Side-chain replacements in an antibody Fv modelled against a bacterial clan AA aspartic protease

The site on this bacterial clan AA aspartic protease posed a mixed chemical problem. Strands bearing hydrophobic side chains and exposed backbone lay beside acidic residues and a lysine-bearing loop, so an antibody had to accommodate nonpolar surface, hydrogen-bonding groups and charges of both signs. All structures and binding outcomes described here came from computation, and none from experiment.

Target sequence: MANKKANINLALDTGATATVISAKRLERLGYDLKNPEDEIYITTGSGLVFVPKVKIEKLTALGNTKENFLVVAHDLPPTVSVDGVLGLDFMRGHVLTVDFIQGFIELQ

Starting Fv: VH: QVQLQESGPGLVAPSQSLSITCTVSGFSLTKRAINWVRQPPGKGLEWLGMIFSDGSTYYNSALKSRLSISKDNSKSQVFLKMNSLHTDDTARYYCARPWRSSLAYWGQGTTVTVSS VL: DIVLTQSPASLSASVGETVTITCRASGNLGNLLAWYQQKQGKSPQLLVYYASNLDDGVPSRFSGSGSGTQYSLKINSLQPDDFGSYYCQHMGGKITFGGGTKLEIK

Folding the sequences together gives this model.
Amino acid sequence: MANKKANINLALDTGATATVISAKRLERLGYDLKNPEDEIYITTGSGLVFVPKVKIEKLTALGNTKENFLVVAHDLPPTVSVDGVLGLDFMRGHVLTVDFIQGFIELQ
Amino acid sequence: QVQLQESGPGLVAPSQSLSITCTVSGFSLTKRAINWVRQPPGKGLEWLGMIFSDGSTYYNSALKSRLSISKDNSKSQVFLKMNSLHTDDTARYYCARPWRSSLAYWGQGTTVTVSS
Amino acid sequence: DIVLTQSPASLSASVGETVTITCRASGNLGNLLAWYQQKQGKSPQLLVYYASNLDDGVPSRFSGSGSGTQYSLKINSLQPDDFGSYYCQHMGGKITFGGGTKLEIK
């Protein structure tokens, strides 16, 4: 089981139903992607892919912590500058405020 | 530990039906898909079909009219049924679990001979 | 439906040689191409996924390459344990296998 901590950069995406984290980052933290807790499948233009979901002990973002939180482990292109996407599953049950005038994001 | 094991009848007469059971352990059929693949003696691999975790199925088009895949989640079993057997259906039958776009976990296979 | 054409169908080689097996697809696979090794009387074993990623425990003398419709499996410095059959595979919804390549000792 993974006992390591890391800071990762996630893009906030209210159009994403699930939180996605770089498969490579999760492997470095010691998560087993070969026999995951759960998986989903996706249909791409090139074929069918079964993607792992792994349970993270803690995920803290925007001042909120979720424990035993399932994330999708996905292979990101090398040119992508973020480590994943913070999706609606993390935000459910909260009020998201994006203030473009004052320049802040808040999850209550 | 992930394991898959096939069991079948061994010898079956032509025109009869074949039933093979894949018993799995180390994972839940409510969370994983299972594929069936066969291999005639001395020949290549032929995909037969897939059952998804939600119970939906996808079949090889050439065999679809004769194939049925079902499962019992509570017993950790997946079933392959093939009707109207021919001697050309003689093969080793495998179940396999997908991983990414591949089949990373395979059973040992069970040999079925279709002969009078 | 995607058709995978493997070549050669059979190949004889000596220990220590390097061999290359090819898989040609009837359409673009987007690197969703796997390679398997199957030894006589055994189940297939995954070698390569996503065209070029080695599965865990696969020796580094194996390598996959290619893109689009053309893919290759290369085995450097053949060992006695490498003789057997090799298959390419694509999962486009339905699963397609290549016809196989039998690698025999010379």

Residues were numbered sequentially along each chain. Each mutant was built from, and compared with, the best design so far, termed the parent.

The first mutant combined heavy-chain S101T with light-chain G30D. The serine had hydrogen-bonded to the backbone of target L48, and the glycine had grazed target S46. The predicted effect was a looser hold on the target, and the parent was kept. No reliable pose was obtained, so the cause was unclear, although a branched side chain or a new charge may have fitted poorly so near the target backbone.

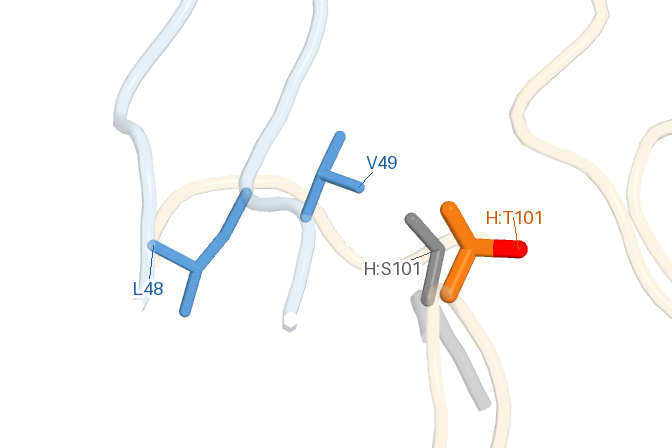
Heavy-chain S101T beside target L48 and V49, with the old side chain gray, the new one orange and target residues blue, as in all close-ups. Only one of the repeated predictions is pictured each time, with dashes for its possible hydrogen bonds; some don't hold up in repeat predictions, and the text doesn't count them.

The next mutant carried heavy-chain R32Y, F52V and P98E. The arginine had lain against target P36, D38 and E39, bonding to the P36 backbone; the phenylalanine had covered target Y41, L48 and F50; and the proline had rested on target F50. With these replacements in place, predicted binding fell steeply, and they were discarded. The complex could not be modelled with confidence. Shrinking one neighbour of target F50 while charging another plausibly disrupted a hydrophobic cluster.

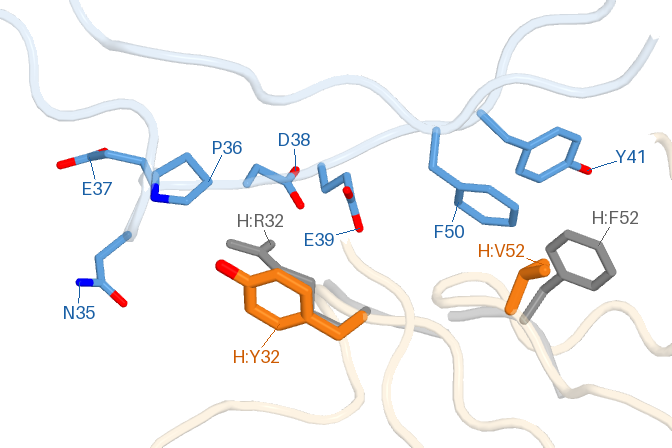
Heavy-chain R32Y and F52V with target P36, D38, E39, Y41 and F50.

Light-chain L29W and Y50Q replaced a leucine at the margin of target S46 and a tyrosine lying against target V49. The predicted effect was much weaker binding, and the parent was unchanged. Again no dependable pose emerged. The bulky tryptophan might have distorted its loop, but the replacements could not be judged separately.

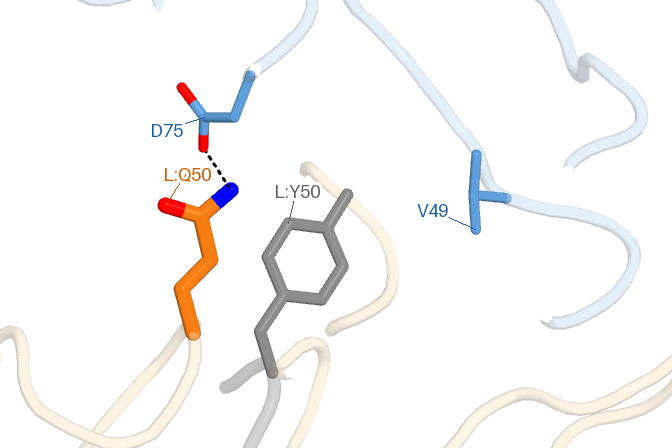
Light-chain Y50Q near target V49 and D75.

Heavy-chain R32F and R100Y were then combined with light-chain L29P. Heavy-chain R32 had contacted target P36, D38 and E39, while heavy-chain R100 had paired backbones with target F50 and formed a salt bridge with target D75. The light-chain leucine had only brushed target S46. The modelled hold became tighter, and this mutant became the parent. The new tyrosine kept the backbone pairing, lay across target V49, V51 and P52, and hydrogen-bonded to the backbone of target A73. The phenylalanine rested on target P36 and E39, and the proline remained peripheral. Aromatic coverage of nonpolar surface probably outweighed the lost salt bridge, though no replacement was tested alone.

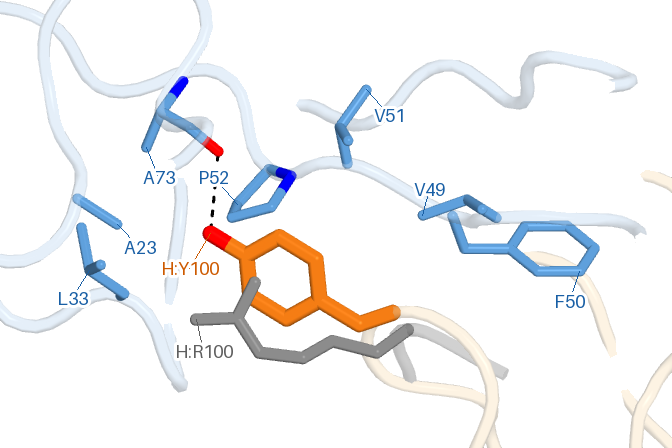
Heavy-chain R100Y among target V49, F50, V51, P52 and A73.

Light-chain L32Q and G93K altered a leucine that had contacted target S46, G47 and V49 and a glycine at the fringe of target L48. With both in place, predicted binding rose, and both were carried forward. The glutamine hydrogen-bonded to target T44 and the backbone of target L48, while the lysine made little contact. Light-chain G92 also gained a backbone hydrogen bond with target L48, and light-chain D56 no longer sat close to the like charge of target E27. An amide could suit this polar turn, but these indirect shifts may have mattered as much.

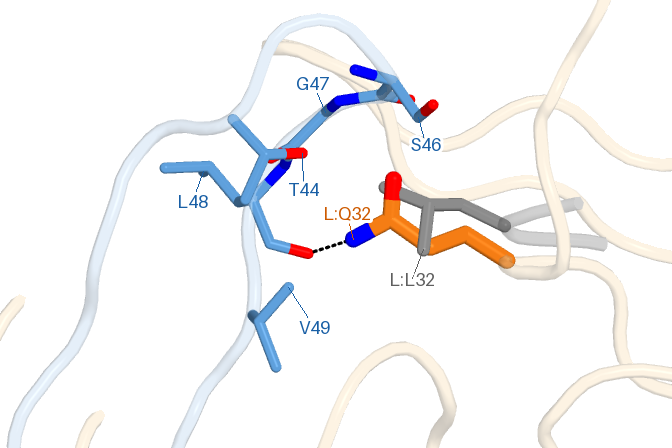
Light-chain L32Q beside target T44, S46, G47, L48 and V49.

Heavy-chain A104L lengthened an alanine that had scarcely reached target K34. The expected effect was stronger binding, and the mutant became the parent. The leucine packed against that lysine, which also gained a salt bridge with light-chain D56. As a lone replacement, it could be credited with the gain. A lysine has a long hydrocarbon stem, and the leucine probably covered it while leaving the charged tip available.

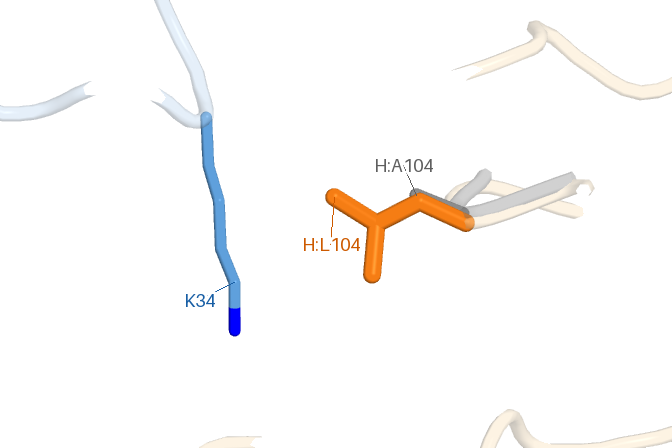
Heavy-chain A104L against target K34.

Light-chain P29I and Q32L changed the proline bordering target S46 and the glutamine that had hydrogen-bonded to target T44 and the G47 and L48 backbone. The predicted hold was neither appreciably tighter nor looser, and the parent was retained. The isoleucine stayed marginal, while the restored leucine exchanged the hydrogen bonds for contact with target V49. Packing and polar bonding seemed roughly interchangeable here, which cautioned against crediting the earlier gain to glutamine alone.

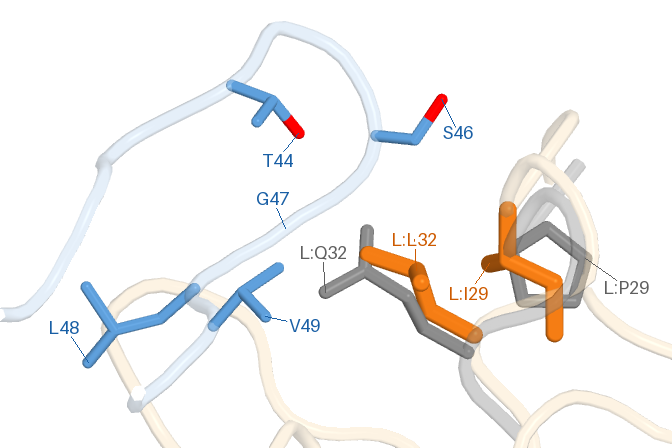
Light-chain Q32L and P29I near target T44 and S46 through V49.

Heavy-chain F52I and Y105D removed the ring covering target Y41, L48 and F50 and a tyrosine that had lain along target K34 and bonded to its backbone. With these in place, computed binding stayed about level, and neither was adopted. The isoleucine reached only target Y41, and the aspartate made no lasting contact. Heavy-chain F32 newly touched target E37, but the contacts did not explain why the losses cost so little.

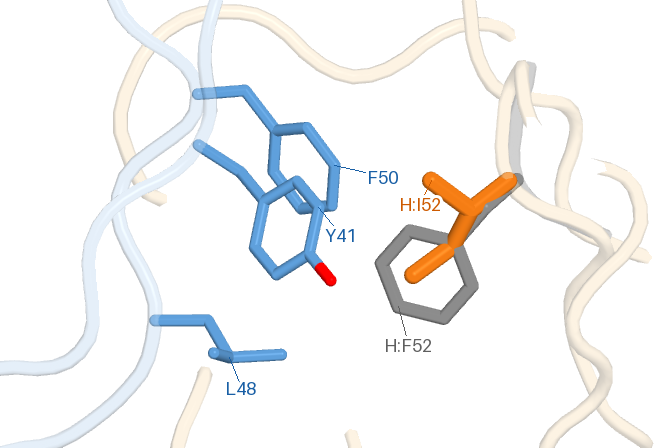
Heavy-chain F52I with target Y41, L48 and F50.

Heavy-chain A33H and L104H replaced an alanine that had touched target F50 and bonded through its backbone to target E39, together with the leucine on target K34. The predicted effect was weaker binding, so the parent stood. Heavy-chain H33 reached target Y41 and F50 but lost the backbone bond, and heavy-chain M50 lost contact with target L48. Heavy-chain H104 still met the lysine. The first ring may have crowded the cluster, or the second may have been too polar for the lysine stem.

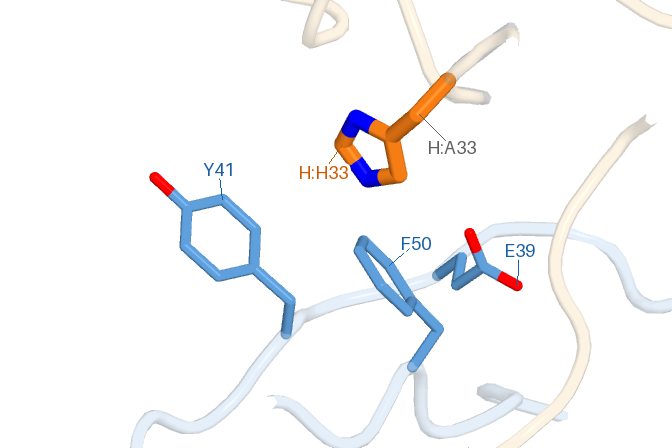
Heavy-chain A33H among target E39, Y41 and F50.

Light-chain Y50A and M91V trimmed a tyrosine that by then only skimmed target V49 and H74, and a methionine that had contacted target L48 and F50 and paired backbones with L48. The modelled hold was essentially unchanged, and the parent was kept. The alanine had no persistent contact, and the valine retained only its packing on target L48. The tyrosine was apparently dispensable in this parent, and a smaller hydrophobic residue seemed adequate at light-chain position 91.

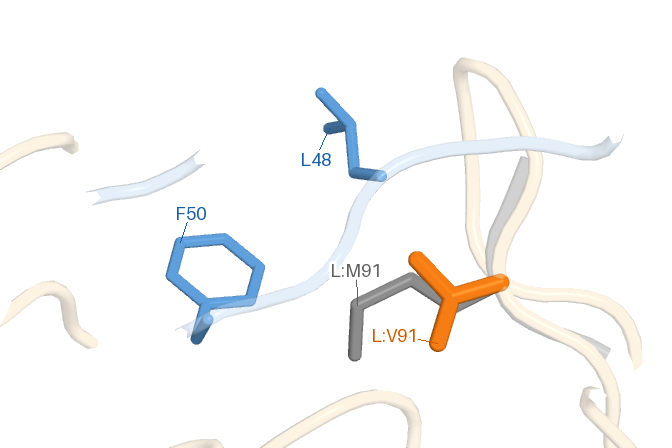
Light-chain M91V beside target L48 and F50.

Heavy-chain F52R was combined with light-chain Y50W and G92A. The phenylalanine had covered target Y41, L48 and F50, the tyrosine had skimmed target V49 and H74, and the glycine had paired backbones with target L48. With these in place, predicted binding fell sharply, and the mutant was set aside. The arginine packed against and hydrogen-bonded to target Y41 alone, the tryptophan pressed on target V49 and H74, and the alanine lost the backbone bond. Isoleucine at heavy-chain position 52 had given up the same packing with little effect, so the new charge or the light-chain replacements were likelier causes.

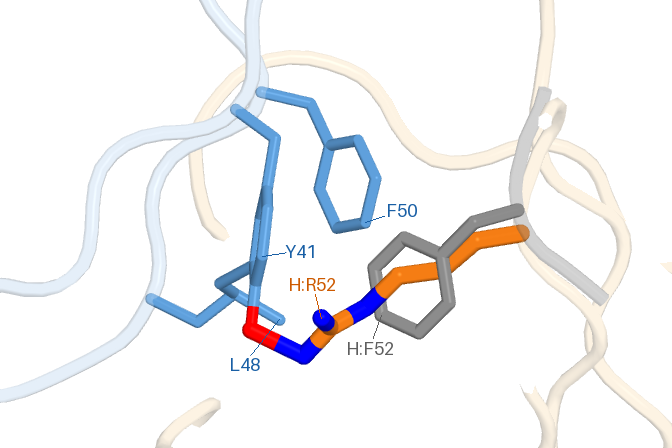
Heavy-chain F52R with target Y41, L48 and F50.

Light-chain Q32A, D55E and M91K changed the glutamine bonded to target T44, G47 and L48, an aspartate paired with target K34, and the methionine on target L48 and F50. The expected effect was weaker binding, and none was carried forward. The glutamate preserved the salt bridge, but the alanine only grazed target S46, and the lysine touched target F50 while losing L48. Unlike the tolerated leucine and valine, these residues respectively left the turn uncovered and brought charge to a hydrophobic patch, either of which could explain the decline.

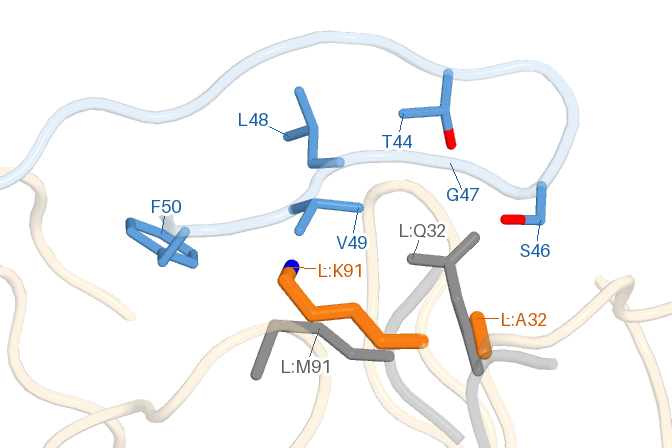
Light-chain M91K and Q32A near target T44 and S46 through F50.

Heavy-chain G26L and light-chain D55L replaced a glycine at the edge of target N35 and the aspartate paired with target K34. The predicted hold was about the same, and the parent remained. Neither leucine made substantial contact. The salt bridges from light-chain D56 to target K34 and from heavy-chain K31 to target D38 also disappeared, while heavy-chain Y105 gained a hydrogen bond to target N35. These charge pairs probably contributed little, as is common where water competes for them.

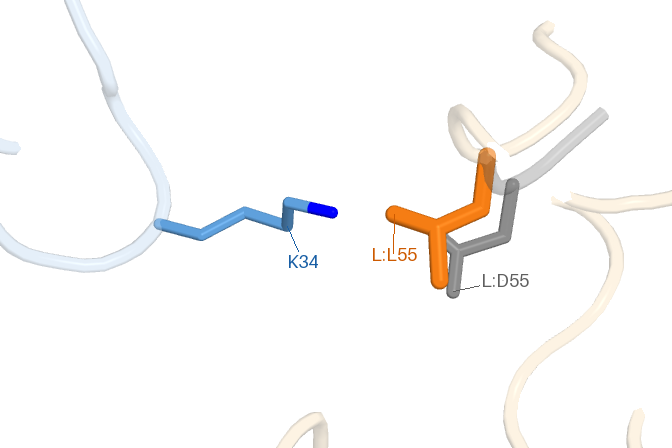
Light-chain D55L beside target K34.

Heavy-chain D54N and light-chain D56S neutralized an aspartate bordering target Y41 and another paired with target K34. With both in place, computed binding stayed roughly level, and neither was adopted. The asparagine remained peripheral and the serine hydrogen-bonded to the lysine, suggesting that a neutral polar partner sufficed there.

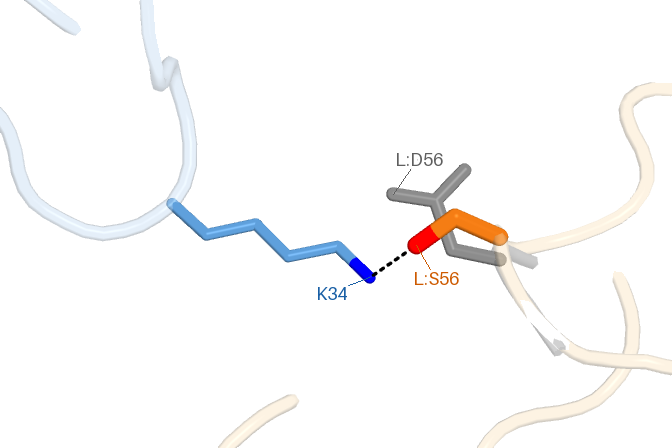
Light-chain D56S beside target K34.

Heavy-chain K31H and F32E were combined with light-chain D56W. The lysine had formed a salt bridge with target D38, the phenylalanine had rested on target P36 and E39, and the aspartate had paired with target K34. The predicted effect was far weaker binding, and the parent was retained. The histidine hydrogen-bonded to target D38, and the tryptophan hardly reached target K34. The glutamate lost target P36 and sat close to the like charge of target E39. Because both salt bridges had been lost before with little effect, this repulsion and lost packing were the leading suspects.

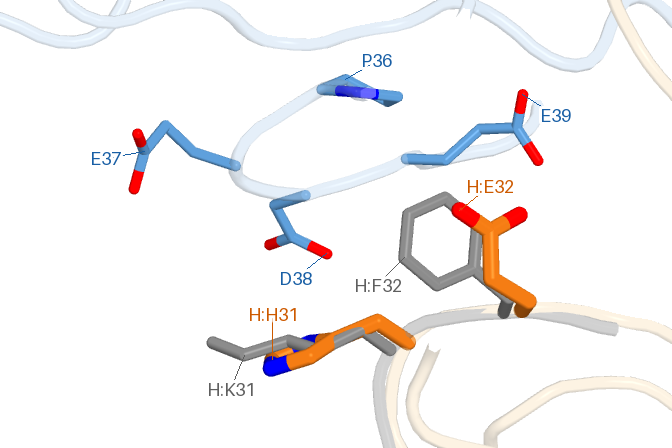
Heavy-chain K31H and F32E with target P36, E37, D38 and E39.

Heavy-chain R97L and S101N were combined with light-chain G92N. The arginine had hydrogen-bonded to the backbone of target K34, and the serine and glycine to that of target L48. The modelled hold became looser, and the mutant was not kept. All these bonds vanished: the leucine made no stable contact, the heavy-chain asparagine skimmed target L48 and V49, and the light-chain asparagine lay against target G47. As with the earlier threonine and alanine, larger residues may have hindered close approach to the strand, although none was tested alone.

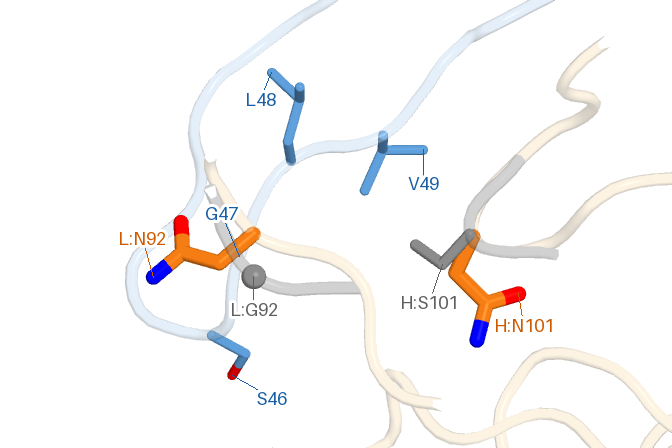
Light-chain G92N and heavy-chain S101N near target S46 through V49.

The best design overall was the parent established by heavy-chain A104L, which also carried heavy-chain R32F and R100Y and light-chain L29P, L32Q and G93K. It was predicted to bind far better than the starting Fv, although its modelled interface was only moderately certain.

Final Fv: VH: QVQLQESGPGLVAPSQSLSITCTVSGFSLTKFAINWVRQPPGKGLEWLGMIFSDGSTYYNSALKSRLSISKDNSKSQVFLKMNSLHTDDTARYYCARPWYSSLLYWGQGTTVTVSS VL: DIVLTQSPASLSASVGETVTITCRASGNPGNQLAWYQQKQGKSPQLLVYYASNLDDGVPSRFSGSGSGTQYSLKINSLQPDDFGSYYCQHMGKKITFGGGTKLEIK

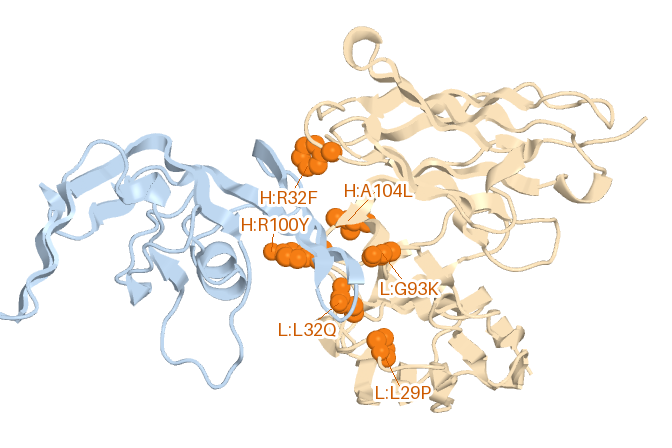
The final complex, with the target pale blue, the Fv pale orange and side chains differing from the start shown as orange spheres.

Taken together, the predictions favored hydrophobic coverage and backbone hydrogen bonding along target L48 to P52. This meant an aromatic residue at heavy-chain position 100, nonpolar residues at heavy-chain positions 52 and 98 and light-chain position 91, and small ones at heavy-chain positions 33 and 101 and light-chain position 92. Light-chain position 32 accepted glutamine or leucine against the turn at target S46 and G47. Heavy-chain F32 suited target P36, and the clearest single preference was for leucine at heavy-chain position 104 against target K34, whose salt bridges appeared optional. The features to avoid, all inferred from combined replacements, were charge beside target L48 and F50, an acidic residue facing target E39, and added bulk where the Fv approached the backbone of target L48.